The target is a bacterial DUF3577 domain-containing protein, possibly just one domain of it, with this sequence: MNDESKYFDLHTTGVGYLQRVQEVEPEDGSPYLSVTIAALRGRSGAVQYTHFECAVIGSKAQATVRELQCAVEGKLKVLIGFTISNLAAETFAYEGGELNGQRAVRLNGRLLRISYAKVDGQPFVTQ

Its site combines a stretch of helix with a strand and loop near the C-terminus. The starting binder is a nanobody: DVQLQASGGGSVQAGGSLRLSCVASQNISSFGLVGWYRQVPGSQRERVALILARNELYAGSVEGRFTISRDNAKNSIYLQMNNLKPEDSAVYYCRANSKGQYWGQGTQVTVSS

The predicted pose of the binder on its target:
């Protein structure tokens, strides 16, 4: 399969903190690596965050995320430069807890590349 | 369930050297993060040196003077500290992470002028 199996070039780039890394094992599919990225937006003196929930797609991105997983779980600050494709919003309702029934928005995407990483402000060599 | 035991601390004159060791109670070859932190009374623990996958990370105040290493066959993590300064005086704690976070009980380093 060549270019005809490719996704359209709807790409989103930015910088964000890697917050959660998990293996997802769906009943009807192959396991995949999932991450939450807290992307920085707004003014540098008044930073705001937009959260992206991403399946990790690129093979180099997968390797880099696996290397950084221990840092994320160890509560170090992991900053990445990212390229996400196929970004889409979906609504959902919380089931259970104090927010039960409340509507929210989830932003889903496909993490293609990590252009650089820093751990606690120090450069981390990616693959 | 993983216990880390740090040793090798002591008193030394400024300019001297010490080598810290940290022995784990089980195999740590799969641990993606190992390292050393230090703490003076009344302050937060601060990172000194880490091995994270294929990267070594050093605090700026110790770069060029301290070297972290690991020996997976001996389940050990080391910190070679050269050209020690009085400001390096602290309790040094080793750390190892995989699914959980594990800390050693610490070893005192005291550097006198």
């Amino acid at each position: 399969m060549n270019d005809e199996s490719k996704y359209f070039d709807l790409h989103t780039t930015g910088v964000g903190y890697l917050q959660r890394v998990q293996e997802v094992e769906p009943e009807d599919g192959s396991p995949y690596l999932s991450v939450t990225i807290a992307a920085l937006r707004g003014r540098s003196g008044a930073v705001q965050y937009t959260h992206f929930e991403c399946a990790v797609i690129g093979s180099k991105a997968q390797a880099t995320v696996r290397e950084l997983q221990c840092a994320v779980e160890g509560k170090l600050k992991v900053l990445i430069g990212f390229t996400i494709s196929n970004l889409a919003a979906e609504t959902f309702a919380y089931e259970g807890g104090e927010l039960n029934g409340q509507r929210a928005v989830r932003l889903n995407g496909r993490l293609l590349r990590i252009s650089y990483a820093k751990v606690d402000g120090q450069p981390f060599v990616t693959q | 369930d993983v216990q880390l035991q740090a040793s090798g601390g002591g008193s030394v004159q400024a300019g001297g050297s010490l080598r810290l060791s940290c022995v784990a109670s089980q195999n740590i070859s799969s641990f993606g993060l190992v390292g050393w932190y230090r703490q003076v009374p009344g302050s937060q623990r601060e990172r000194v040196a880490l091995i994270l996958a294929r990267n070594e990370l050093y605090a700026g105040s110790v770069e060029g003077r301290f070297t972290i290493s690991r020996d997976n066959a001996k389940n050990s993590i080391y910190l070679q500290m050269n050209n020690l300064k009085p400001e390096d005086s602290a309790v040094y704690y080793c750390r190892a992470n995989s699914k959980g976070q594990y800390w050693g009980q610490g070893t005192q380093v005291t550097v006198s002028s």

Numbering is sequential along each chain and follows no antibody scheme. All the structures are predicted, and every verdict on binding is drawn from them without any measurement.

On the target's helix, binder L33 rests against C70 and A53 against E67, while R54 forms a salt bridge with E67 and R95 hydrogen-bonds to the backbone of G74. Binder L52 lies among target A71, V119 and F124. Binder N55, L57 and Y58 follow the target from V119 to V125, and framework R47 engages target D120 and Q122. This design is the first reference, and each mutant is built from the current reference and compared with it.

It would seem that G32->K in CDR1, together with N55->G in CDR2, leaves predicted affinity for the target far lower. In the reference, G32 only grazes target C70, whereas N55 lies against target F124 and V125 and hydrogen-bonds to the V125 backbone. The mutant has no reliable placement on the target. Losing the asparagine side chain could be responsible, as could crowding by the lysine, and the pair does not separate them.

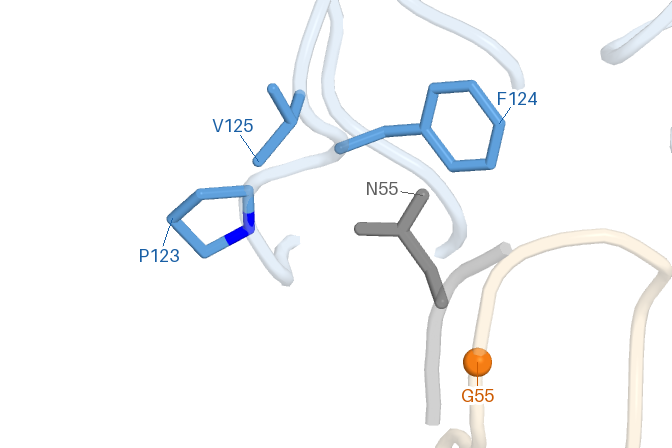
N55->G beside target P123, F124 and V125, with the old side chain gray, the new one orange and the target's residues blue. Each close-up shows one of several predicted models, with close polar atoms joined by dashes; the text follows the consensus of the predictions, so the two can differ.

R95->H with N97->Q, both in CDR3, is a probable improvement in modelled binding. H95 gives up the arginine's bond to the backbone of target G74, and binder R47 loses its bond to target Q122. However, where N97 only skims target C70 and G74, the longer Q97 settles against C70 and hydrogen-bonds to its backbone. That reach may outweigh the losses, though neither replacement can be credited alone. Both go forward in the new reference.

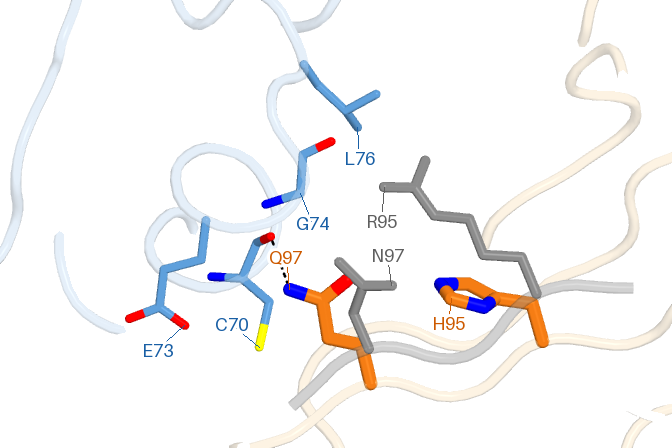
R95->H and N97->Q near target C70, E73, G74 and L76.

Carrying R54->Y in CDR2, the nanobody is predicted to be a weaker binder than the reference. The salt bridge to target E67 gives way to contact with the terminal Q127, and binder R47 adds packing against target D120. A rigid aromatic ring may simply sit poorly at this polar edge. R54 stays.

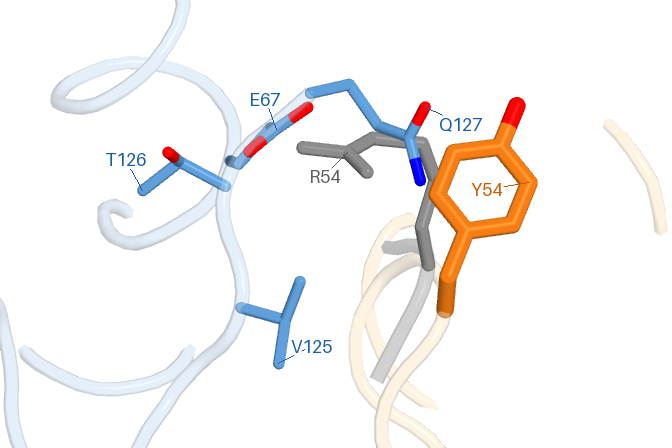
R54->Y with target E67, V125, T126 and Q127.

It would seem that N55->A leaves computed affinity far lower. Alanine still meets target F124, but loses both the packing against V125 and the hydrogen bond to its backbone. As a lone replacement, it suggests that this position needs a polar side chain long enough to engage that main chain.

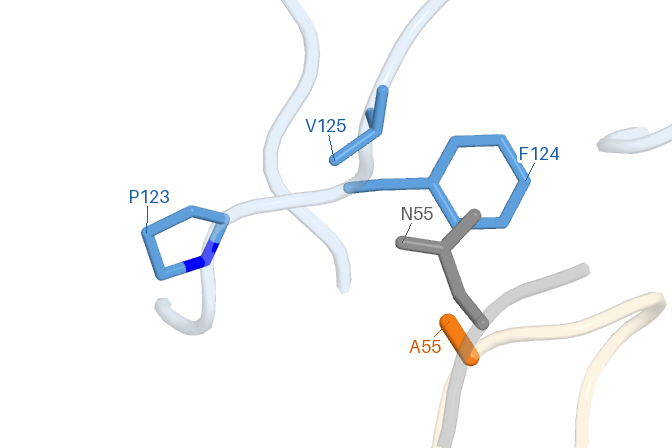
N55->A with target P123, F124 and V125.

Q97->W is a probable impairment of predicted binding. Tryptophan drops the glutamine's bond to the target C70 backbone, but spreads over C70, E73 and G74 and hydrogen-bonds to E73. The broader contact does not explain the decline, although the bulky indole may be awkward to seat against the helix. Q97 is kept.

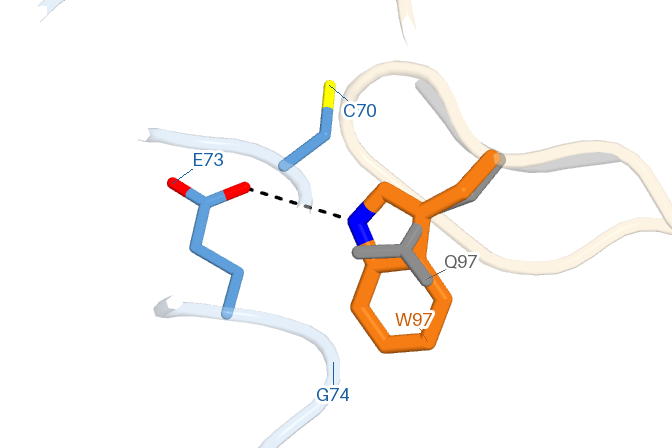
Q97->W with target C70, E73 and G74.

With A53->K in CDR2, the nanobody is expected to bind more weakly than the reference. Both side chains lie against target E67, and the lysine forms no salt bridge with it despite the opposite charge. Binder R54 picks up contact with target Q127. The likely cost is confining a long, flexible side chain where a methyl group suffices.

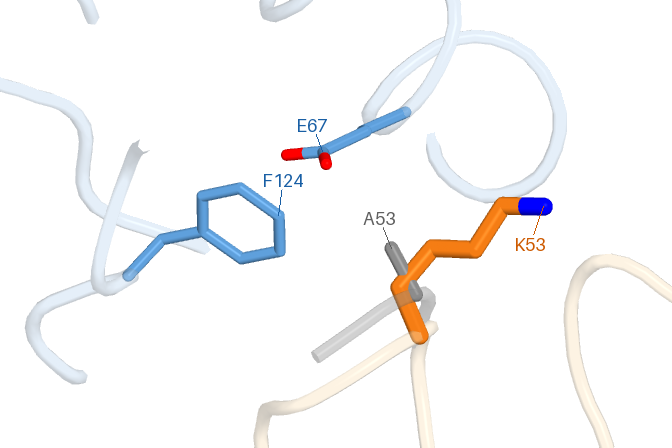
A53->K with target E67 and F124.

It would seem that L52->W in CDR2 leaves modelled affinity far lower. Leucine occupies the hydrophobic patch of target A71, V119 and F124, where the two halves of the site meet. With tryptophan, no dependable complex emerges, plausibly because the ring is too large for that space.

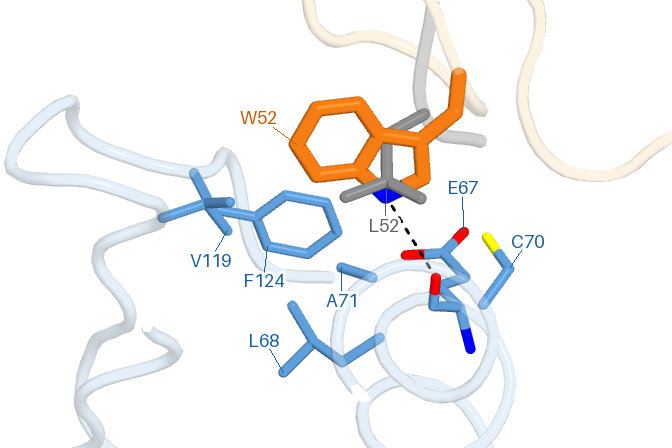
L52->W among target E67, L68, C70, A71, V119 and F124.

Y58->D in CDR2 is a probable impairment of predicted binding, and a large one. Y58 hydrogen-bonds to target Q122 through its own backbone, which aspartate could also do, so that contact does not explain why the mutant's placement becomes uncertain. Perhaps the ring supports the nanobody's local structure, or the new negative charge is unwelcome near a loop carrying target D120.

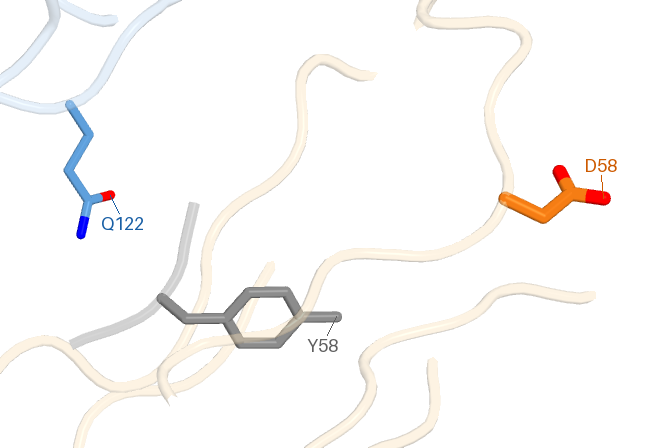
Y58->D laid onto the earlier design's pose, beside target Q122.

Carrying L57->I in CDR2, the nanobody is probably no different from the reference in computed binding. Isoleucine meets target V119 and Q122 just as leucine does, and binder R54 gains contact with target Q127. The position appears to tolerate different branching at the same size and hydrophobicity. The reference keeps L57.

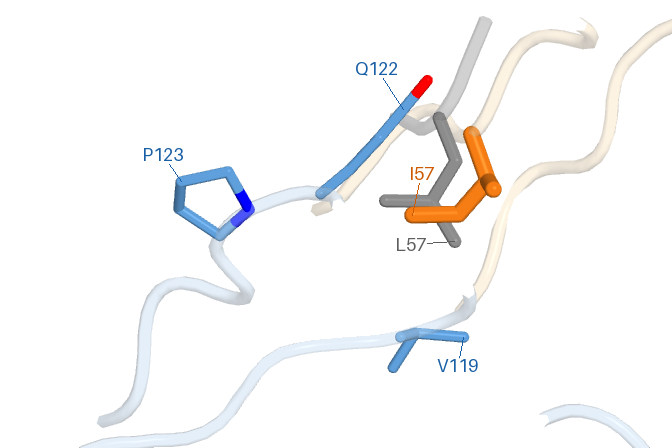
L57->I with target V119, Q122 and P123.

It would seem that L52->E with A59->S leaves predicted affinity far lower. A59 has no lasting contact with the target, while L52 sits on target A71, V119 and F124, and the mutant finds no convincing binding orientation. Burying a carboxylate among those nonpolar side chains is the likelier cause, though the serine's part is not isolated.

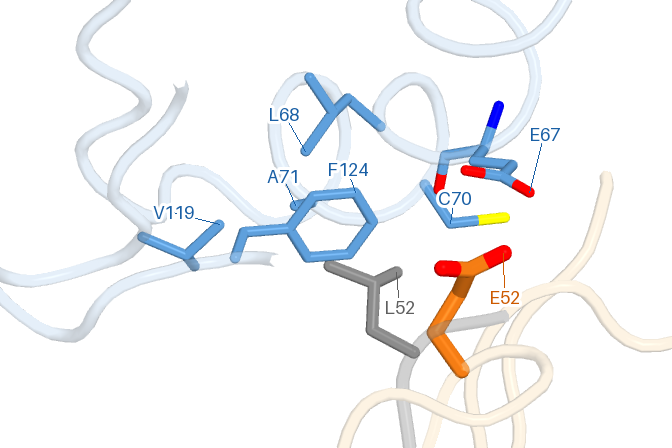
L52->E laid onto the earlier design's pose, among target residues including A71, V119 and F124.

R54->H with S98->L in CDR3 is a probable wash for modelled binding. Histidine loses the salt bridge to target E67 and only brushes Q127, while L98 stays as marginal to target C70 and E73 as the serine. Unless the two replacements offset each other, the salt bridge looks dispensable, and the earlier tyrosine result more likely reflects that side chain itself. Neither replacement is kept.

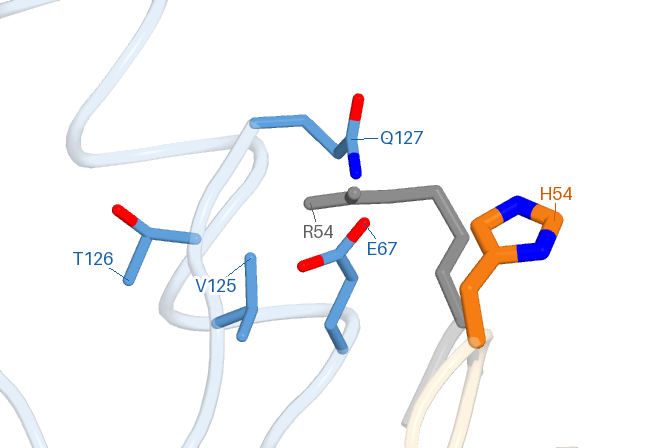
R54->H with target E67, V125, T126 and Q127.

With S98->G, the nanobody is expected to bind about as well as the reference. Glycine, like serine, only skims target C70 and E73. Neighbouring binder Q97 loses its bond to the C70 backbone at no evident cost, which suggests that this bond is not essential. S98 stays.

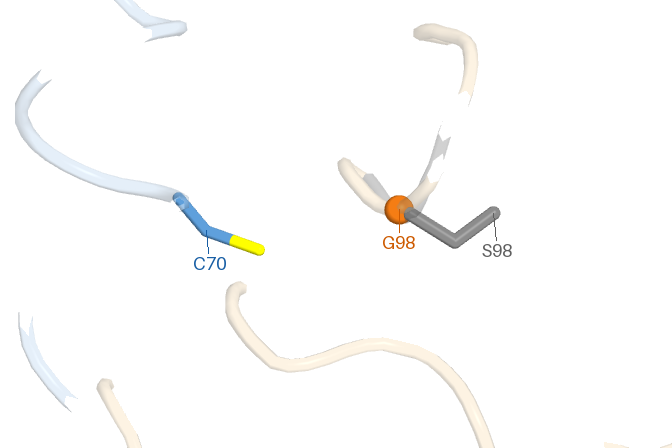
S98->G beside target C70.

It would seem that Q101->G in CDR3 leaves predicted affinity higher. Q101 hardly reaches target G74, and glycine makes no sustained contact at all. Meanwhile, binder Q97 gains packing against G74 and loses its bond to the target C70 backbone. The benefit may be indirect, with a smaller, more flexible residue letting CDR3 settle against the helix. This mutant becomes the reference.

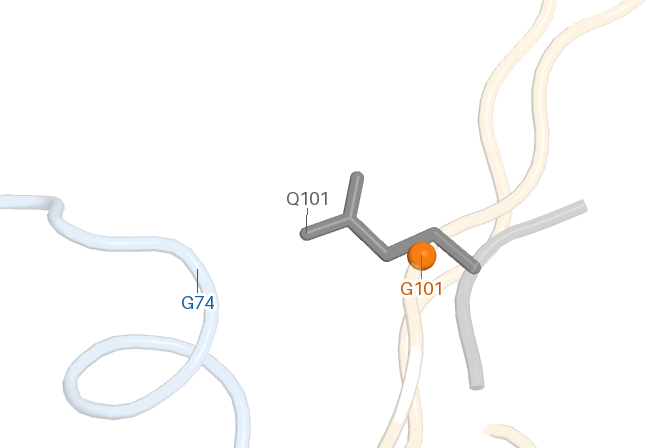
Q101->G beside target G74.

L52->F is a probable severe impairment of computed binding. The leucine's fit against target A71, V119 and F124 gives way to a complex too uncertain to interpret. Since phenylalanine is also nonpolar, hydrophobicity alone appears insufficient here, and size and shape probably matter too.

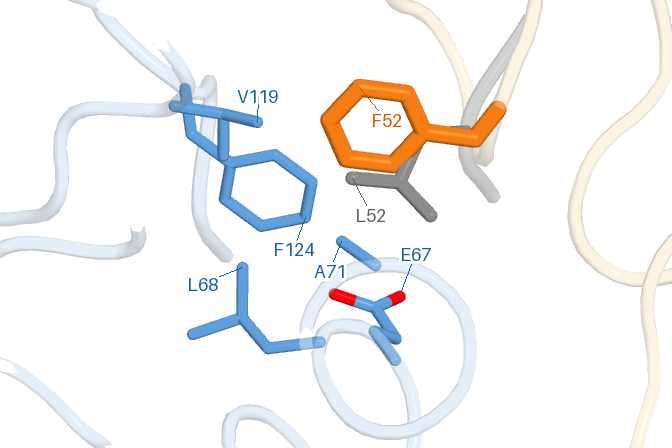
L52->F among target E67, L68, A71, V119 and F124.

Carrying L52->P, the nanobody is predicted to be a far weaker binder than the reference. Again it cannot be placed reliably. Proline lacks the leucine's reach toward target A71, V119 and F124, and its constrained backbone may also distort CDR2. L52 is retained.

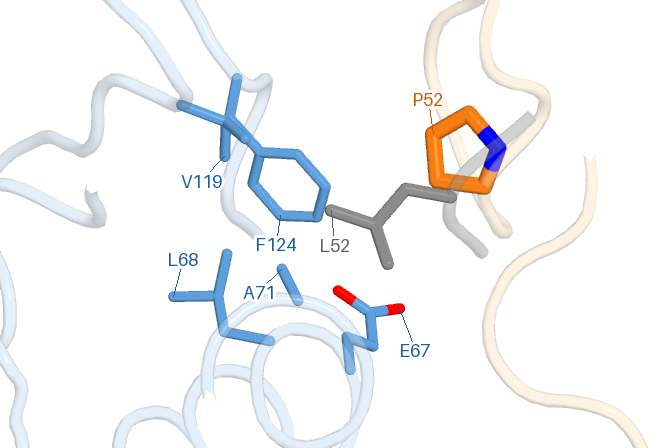
L52->P laid onto the earlier design's pose, among target E67, L68, A71, V119 and F124.

It would seem that N55->Q leaves modelled affinity higher. Like asparagine, glutamine lies against target F124 and V125 and hydrogen-bonds to the V125 backbone, so the contacts alone do not account for the gain. The extra methylene may let the amide make the same bond with easier geometry. The replacement is carried forward.

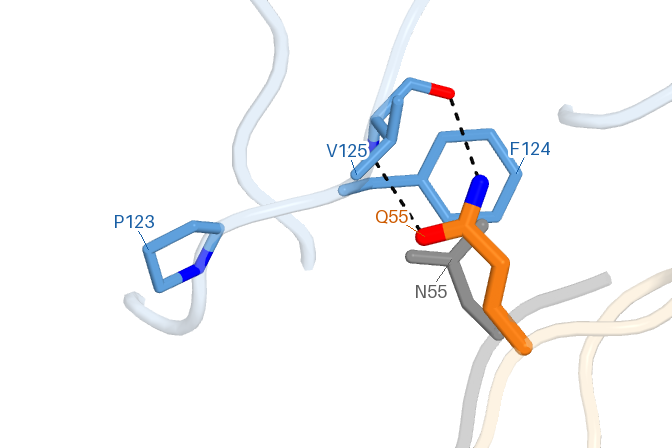
N55->Q with target P123, F124 and V125.

The best design overall carries N55->Q, R95->H, N97->Q and Q101->G. It has a confidently modelled interface and is predicted to bind far better than the starting nanobody. Its sequence is: DVQLQASGGGSVQAGGSLRLSCVASQNISSFGLVGWYRQVPGSQRERVALILARQELYAGSVEGRFTISRDNAKNSIYLQMNNLKPEDSAVYYCHAQSKGGYWGQGTQVTVSS

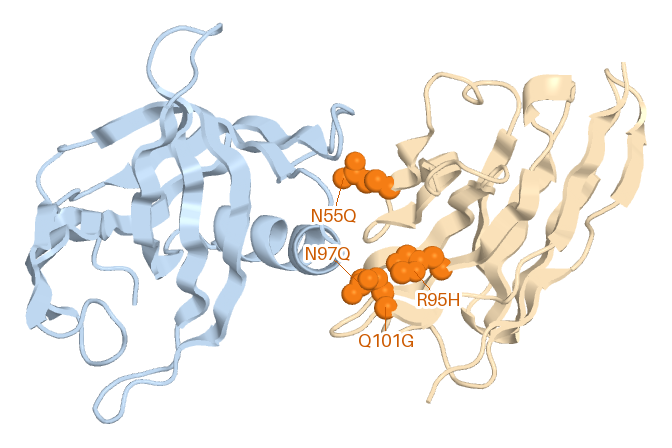
The whole final complex, with the target pale blue, the binder pale orange and the side chains that differ from the start as orange spheres.

For this target, the predictions favor an interface carried mainly by CDR2. Binder position 52 wants leucine against target A71, V119 and F124, and position 55 wants an amide, preferably glutamine, that reaches the backbone of target V125. Around these, the favored binder has a small alanine at 53 against target E67, leucine or isoleucine at 57 against target V119, and tyrosine at 58. The final model also has binder L33 on target C70 and binder R47 bonded to target D120 and Q122, though neither position is varied.

In CDR3, the predictions favor glutamine at 97 against target C70 and G74, accompanied by histidine at 95 and glycine at 101, while position 98 appears permissive. The binder replacements to avoid are aromatics, proline and probably an acid at 52, a shortened side chain at 55, aspartate at 58, lysine at 53, tyrosine at 54 and tryptophan at 97.